# A nanobody against the N-terminal face of a Streptomyces HD domain protein

An aspartate sits on the first helix of this Streptomyces HD domain-containing protein, with glutamates on one side and hydrophobic residues on the other. That surface was the site for a nanobody, modified through successive replacements. All structures and binding effects described here were computed, and none was measured.

Target sequence: MELRSAEELMDLLYACPPDARAHALRTAALLRRRHPADKELQVAGLVHGIGRLLRPGGVDGAADPAADAVRALLGERVSRLLRQHAAPADGRLSEEDALSLRQAAEEARAAGFDAGVLEDWRTVLELVAAGNYRLRTVD

Starting nanobody: QVQLVESGGGLVQPRGSLRLSCAASGFTFRIVVMSWYRQAPGKEREMVSTILVEVGNTNYSDSVKGRFTISRDNAKNTVYLHMNSLKPEDTAVYYCNAHAGGRNPWGQGTQVTVSS

Folding the sequences together gives this model.
């Protein structure tokens, strides 16, 4: 599935089960605290779990389609972070940011804090998408 | 205006089958997800099944896996819930839900009653 707009990505995130949505929000919040200027990394944290909704039949163990689903909308760096985050645990992570994403996602899984609401992230998603569009456009 | 209309509810015997329909109309944005929820008297509304409309990927709650099947007809903007091996605990009002264009509308619900 290729996401065509930030609105469609928000629709998908709102459709996630409440525990998955809470996990996504906590992951993004941790990355925002640790990397406040890196909006792409924060957004990668927000969307890292959508692959479970995008797999045929919802089964684990298939290639994570999240990277492909967001590439056109959110850009190559977000897509790459998601691919590297999905690598087997015993595989080497080639980037410090992919390690940061994995660590935040693991910590968020055990966490119980209130990370706010998904709607607070709409503007950040729109900014990342707009920045990617400008980089891709030829005039 | 966007609308979801459920149909197909009714009274059915234990171990019986039923098919619910949810017809969507008035949407100006692509529908990303459609879902079935249910609410029994005195209980919270719970997810039953979801489908990603474009790709057809489906998910089920543990209580209905292997018994219920969600399917779609994109030409008619309709999703179905095929319910088999029905149990008295499946008795509830079943609601259709969609996520499209930032909107999250609900249908009015259709009653399913499973009794001997």
């Amino acid at each position: 599935m290729e996401l065509r707009s930030a609105e469609e990505l928000m629709d998908l995130l709102y459709a996630c089960p409440p525990d998955a949505r809470a996990h996504a929000l906590r992951t993004a919040a941790l990355l925002r605290r640790r990397h406040p200027a890196d909006k792409e990394l924060q957004v990668a944290g927000l969307v890292h779990g959508i692959g479970r909704l995008l797999r045929p039949g919802g089964v684990d163990g298939a290639a994570d389609p999240a990277a492909d689903a967001v590439r056109a909308l959110l850009g190559e760096r977000v897509s790459r972070l998601l691919r590297q985050h999905a690598a087997p645990a015993d595989g080497r992570l080639s980037e410090e940011d992919a390690l940061s994403l994995r660590q935040a996602a693991e910590e968020a899984r055990a966490a119980g804090f209130d990370a706010g609401v998904l709607e607070d992230w709409r503007t950040v998603l729109e900014l990342v998408a707009a920045g990617n569009y400008r980089l891709r456009t030829v005039d | 205006q966007v609308q979801l209309v459920e149909s197909g509810g009714g009274l059915v015997q234990p171990r019986g089958s039923l098919r619910l329909s949810c017809a969507a109309s008035g949407f100006t944005f692509r529908i990303v997800v459609m879902s079935w929820y249910r609410q029994a008297p005195g209980k919270e509304r719970e997810m039953v099944s979801t489908i990603l409309v474009e790709v057809g990927n489906t998910n089920y709650s543990d209580s209905v896996k292997g018994r219920f099947t969600i399917s779609r007809d994109n030409a008619k903007n309709t999703v179905y819930l095929h319910m088999n091996s029905l149990k008295p605990e499946d008795t509830a009002v079943y609601y259709c839900n969609a996520h499209a264009g930032g909107r999250n509308p609900w249908g009015q619900g259709t009653q399913v009653t499973v009794s001997s």

Numbering runs sequentially along each chain and follows no antibody scheme. The aspartate is the target's D11. In the starting model, CDR1 lay against the target's N-terminus and first helix, CDR2 reached its L54–P56 stretch, and CDR3 ran past D11. The starting nanobody served as the current lead until a design surpassed it.

## CDR1 and its neighbouring loops

The first replacement was R30→Q, and its predicted consequence was weaker binding. The arginine had formed a salt bridge with the target's E8, hydrogen-bonded to the E2 backbone and leaned against R4 despite their like charges. Glutamine, shorter and neutral, only grazed R4, so the lost polar contacts apparently outweighed any relief from repulsion.

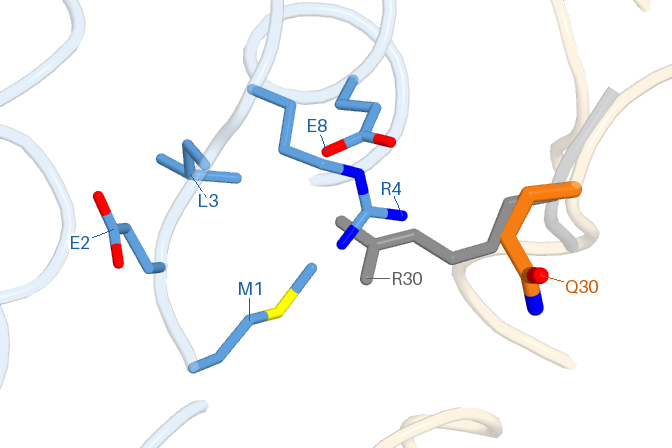
R30→Q near the target's E2, R4 and E8, with the old side chain gray, the new one orange and target residues blue. Each close-up shows one of several predicted models, with close polar atoms joined by dashes; only those that persist from model to model count as bonds in the text.

The binder bearing V32→L was predicted to hold the target about as well as the current lead. Valine had rested against the target's E8 and D11, whereas leucine touched M1 and E8. This looked like an even trade, and valine stayed.

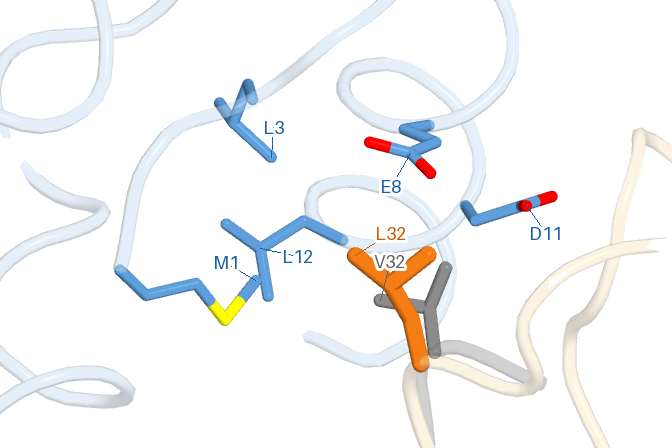
V32→L beside the target's M1, E8 and D11.

The V33→P/L52→D/N59→D variant was expected to lose much of its affinity, and could not be placed reliably on the target. V33 had contacted the target's A15 and L52 its L54, while N59 was peripheral. A carboxylate facing leucine and a proline constraining the backbone were both plausible liabilities, but neither was tested alone.

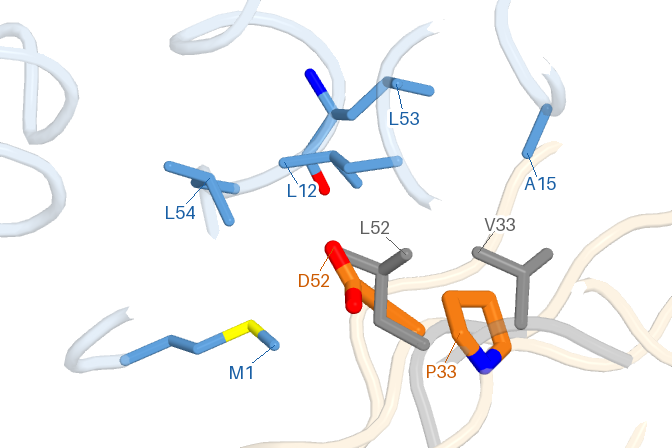
V33→P/L52→D laid onto the earlier pose, near the target's A15, L53 and L54.

R30→F/G101→D was predicted to bind far worse, and its docking was uncertain. Phenylalanine could not reproduce the arginine's salt bridge to the target's E8. G101 had hydrogen-bonded through its backbone to the target's D11, so aspartate there risked putting acid against acid.

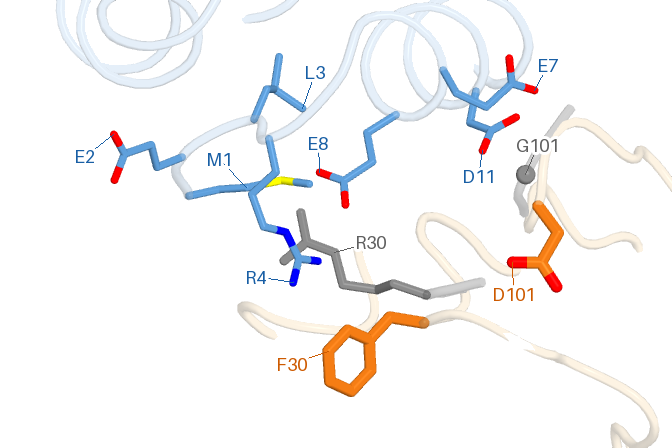
R30→F/G101→D near the target's R4, E8 and D11.

## The L53 backbone and the D11–A15 surface

For N57→T/H99→R/A100→S, the prediction was improved binding, and this design became the current lead. N57 had lain against the target's R55 and P56; threonine kept P56 and added a hydrogen bond to the L53 backbone. R99 retained histidine's contacts with the target's D11 and Y14, gave up A15 and brought positive charge to an acidic surface. S100, like alanine, only brushed D11, and the binder's V32 gained contact with M1. The credit could not be divided among the replacements.

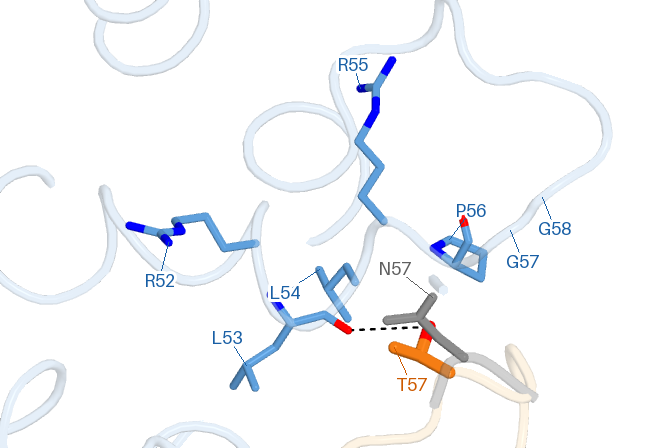
N57→T beside the target's L53, R55 and P56.

The binder bearing V33→I was modelled as holding the target less well than the current lead. Isoleucine reached the target's D11 as well as A15, but neighbouring V32 lost M1, E8 and D11. The binder's I31 took over M1 and E8, and V55 met P56. The extra bulk seemed to have unseated CDR1.

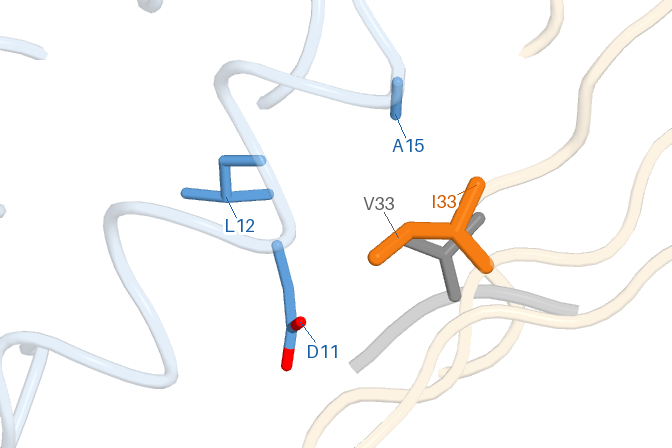
V33→I beside the target's D11 and A15.

R30→L/V32→A was predicted to lose a great deal of affinity, with no dependable binding arrangement. Leucine could not supply R30's polar bonds to the target's E2 and E8. Alanine presumably underfilled the space that V32 had occupied among the target's M1, E8, D11 and L12.

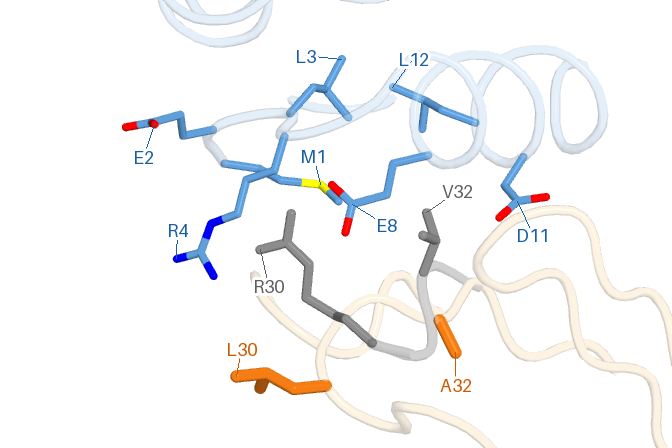
R30→L/V32→A laid onto the earlier pose, near the target's M1, E2, E8 and L12.

## The leucine patch and the tip of CDR3

L52→Q/G102→S was expected to bind much more weakly, and the model left its position unresolved. L52 had nestled among the target's L12, L53 and L54, a poor environment for an amide. G102 had made a backbone hydrogen bond to the target's D11, possibly in a conformation that favored glycine. Either replacement could have been responsible.

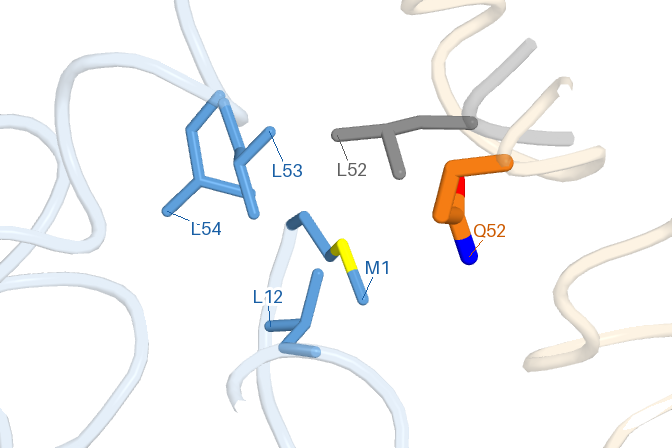
L52→Q among the target's L12, L53 and L54.

With G102→R alone, predicted binding worsened sharply. The backbone bond to the target's D11 disappeared, and arginine instead lay against Y14 and paired with E119, close to the like-charged R122. The whole binder shifted: its R30 left the target's E2 and E8 for D11, while I31 met M1 and E8. The new salt bridges apparently did not repay the disruption.

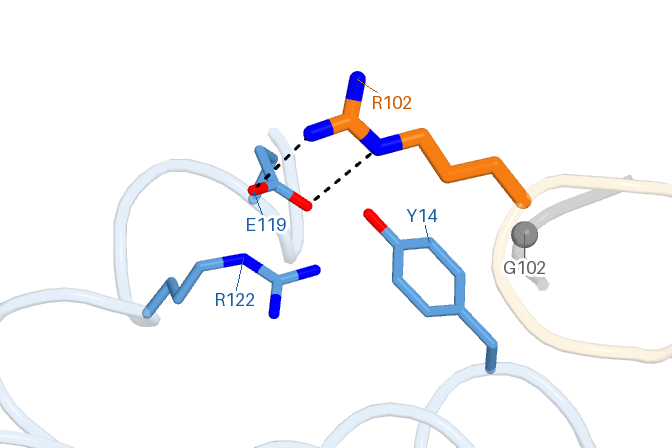
G102→R near the target's Y14, E119 and R122, with the old binder laid onto the new pose.

## Side chains along the first helix

The binder bearing V32→Y/V55→L/R99→F was modelled as far weaker than the current lead, without a trustworthy pose. Tyrosine may have been too large for valine's niche by the target's M1 and L12, and phenylalanine removed the positive charge beside D11. V55 had only skimmed the target.

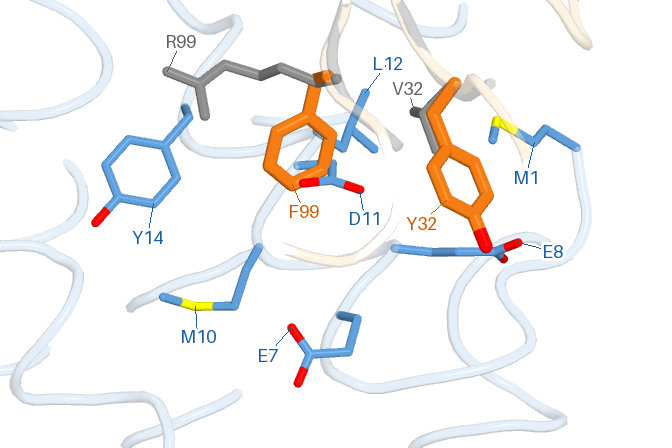
V32→Y/R99→F laid onto the earlier pose, near the target's M1, D11, L12 and Y14.

The V33→S variant was expected to gain affinity, and it became the current lead. Valine had pressed against the target's A15, which serine scarcely reached. No new contact explained the gain, but together with the isoleucine result it suggested that a small residue let the neighbours settle better.

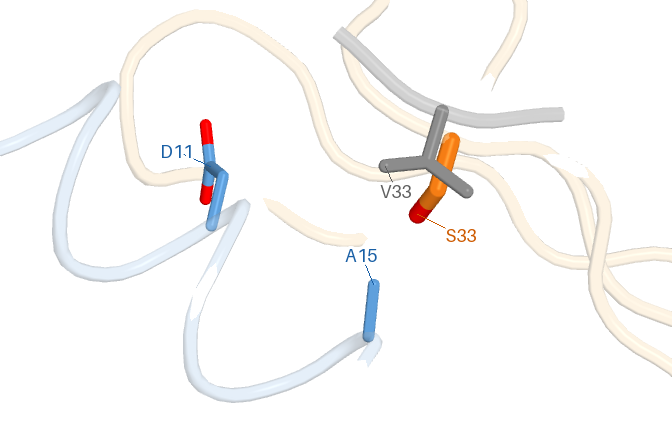
V33→S beside the target's D11 and A15.

V32→L/S100→T was predicted to bind far worse. Of valine's partners on the target, M1, E8, D11 and L12, leucine kept only E8. Threonine, like serine, hardly touched D11. The binder's R99 gained a salt bridge to D11, but G102 lost its backbone bond there and R30 lost M1. Since V32→L had been neutral earlier, the cause could have been threonine, the combination or the altered background.

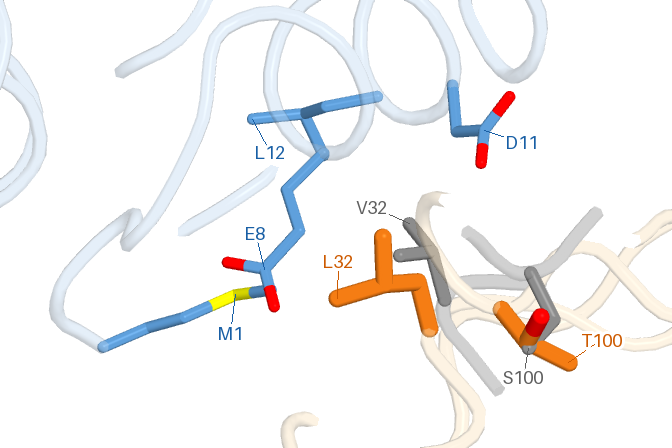
V32→L/S100→T near the target's M1, E8, D11 and L12.

## CDR2 and the charged contacts

The computed consequence of L52→I/N104→S was stronger binding, making this design the current lead. Isoleucine kept leucine's hydrophobic contacts with the target's L12 and L53, and position 104 had no persistent partner before or after. The binder's R99 gained a salt bridge to the target's D11. A subtle reseating may have helped, though neither replacement was isolated.

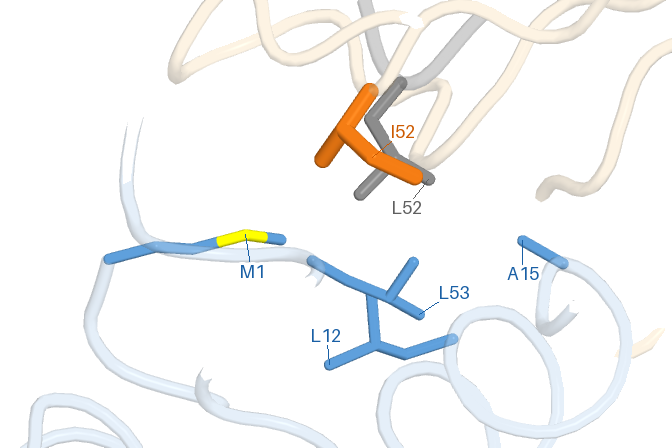
L52→I beside the target's L12 and L53.

The binder bearing R30→N/N59→S/G102→P was predicted to hold the target far less well than the current lead. Asparagine lost arginine's contacts with the target's M1, E2 and E8, and merely brushed R4. Proline, which has no backbone NH, touched the target's E7 instead of bonding to D11. The binder's S100 also lost its backbone bond to D11, and V32 lost M1. Position 59 drifted from the target's L53 toward P17, which framework M47 now contacted.

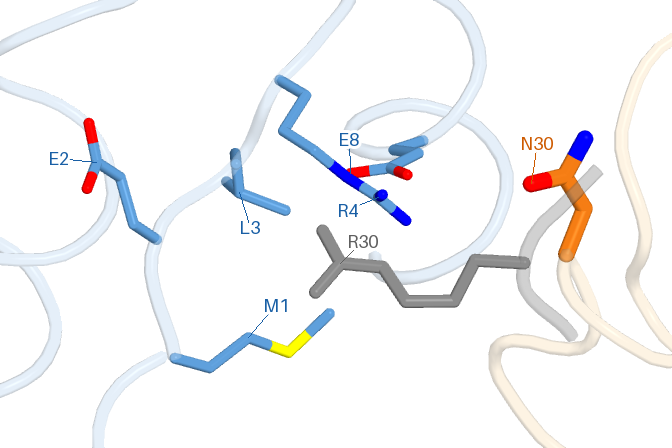
R30→N near the target's E2, R4 and E8.

R30→E/R99→W/G101→D was expected to lose heavily in affinity, and no credible complex emerged. It removed the arginines paired with the target's E8 and D11 and introduced carboxylates near those same acids. Repulsion was a likely contributor, as was tryptophan's bulk.

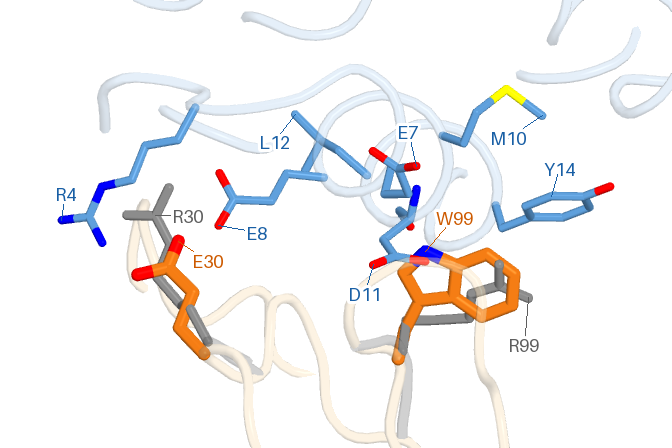
R99→W/R30→E laid onto the earlier pose, near the target's E8, D11 and Y14.

## CDR3 between D11 and R122

The R99→M variant was predicted to bind more weakly. Methionine preserved the close contacts with the target's D11 and Y14 but could not form the salt bridge. This suggested that arginine's charge was worth having, even with the target's R122 nearby.

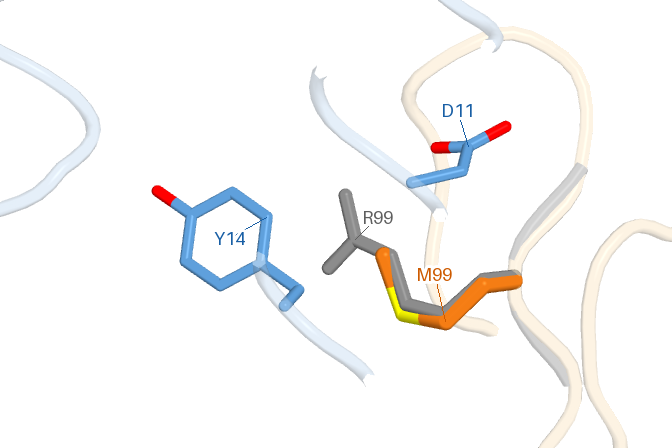
R99→M beside the target's D11 and Y14.

When G102→R was made on the current lead, predicted binding worsened. Arginine now paired with the target's E126 and lay against the like-charged R122, while the binder's positions 100 and 102 both lost their backbone bonds to D11. Again, a peripheral salt bridge seemed a poor exchange for the hold on D11.

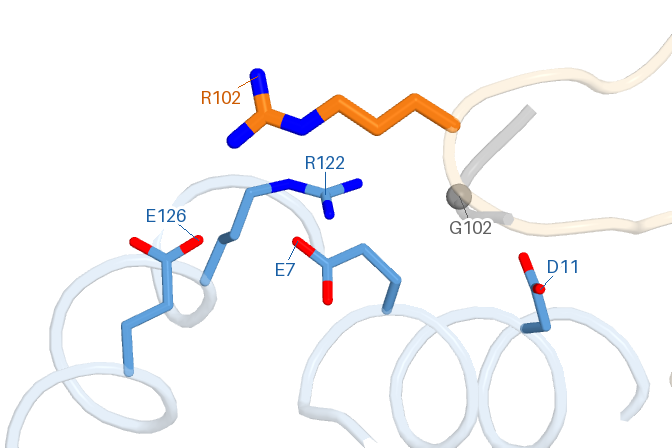
G102→R near the target's D11, R122 and E126.

## What the target wants

The best design overall carried V33→S/L52→I/N57→T/H99→R/A100→S/N104→S. It was predicted to bind far better than the starting nanobody, with a confidently modelled interface.

Final nanobody: QVQLVESGGGLVQPRGSLRLSCAASGFTFRIVSMSWYRQAPGKEREMVSTIIVEVGTTNYSDSVKGRFTISRDNAKNTVYLHMNSLKPEDTAVYYCNARSGGRSPWGQGTQVTVSS

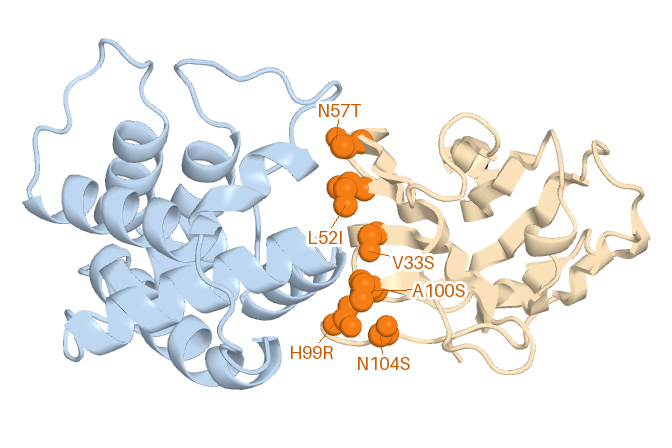
The whole final complex, with the target pale blue, the binder pale orange and side chains that differ from the start as orange spheres.

The predictions favored a binder built around the target's D11, hydrogen-bonding to it through the backbone of S100, G101 and G102. They favored arginine at binder position 99, pairing with D11 and lying against Y14, and arginine at 30, pairing with E8 and reaching the E2 backbone.

Around these polar anchors, the models preferred modest side chains: valine at 32 against the target's M1 and L12, and a small residue such as serine at 33, opposite A15. The best design also placed isoleucine at 52 against the target's L12 and L53, and threonine at 57 bonding to the L53 backbone, although both arrived with other replacements.

The predictions argued against removing either arginine, enlarging position 33 or giving up G102 to reach more distant acids. Carboxylates near the target's E8 and D11, polar residues facing its leucine patch and aromatics at binder positions 32 or 99 also looked unfavorable, though that evidence came only from combined replacements.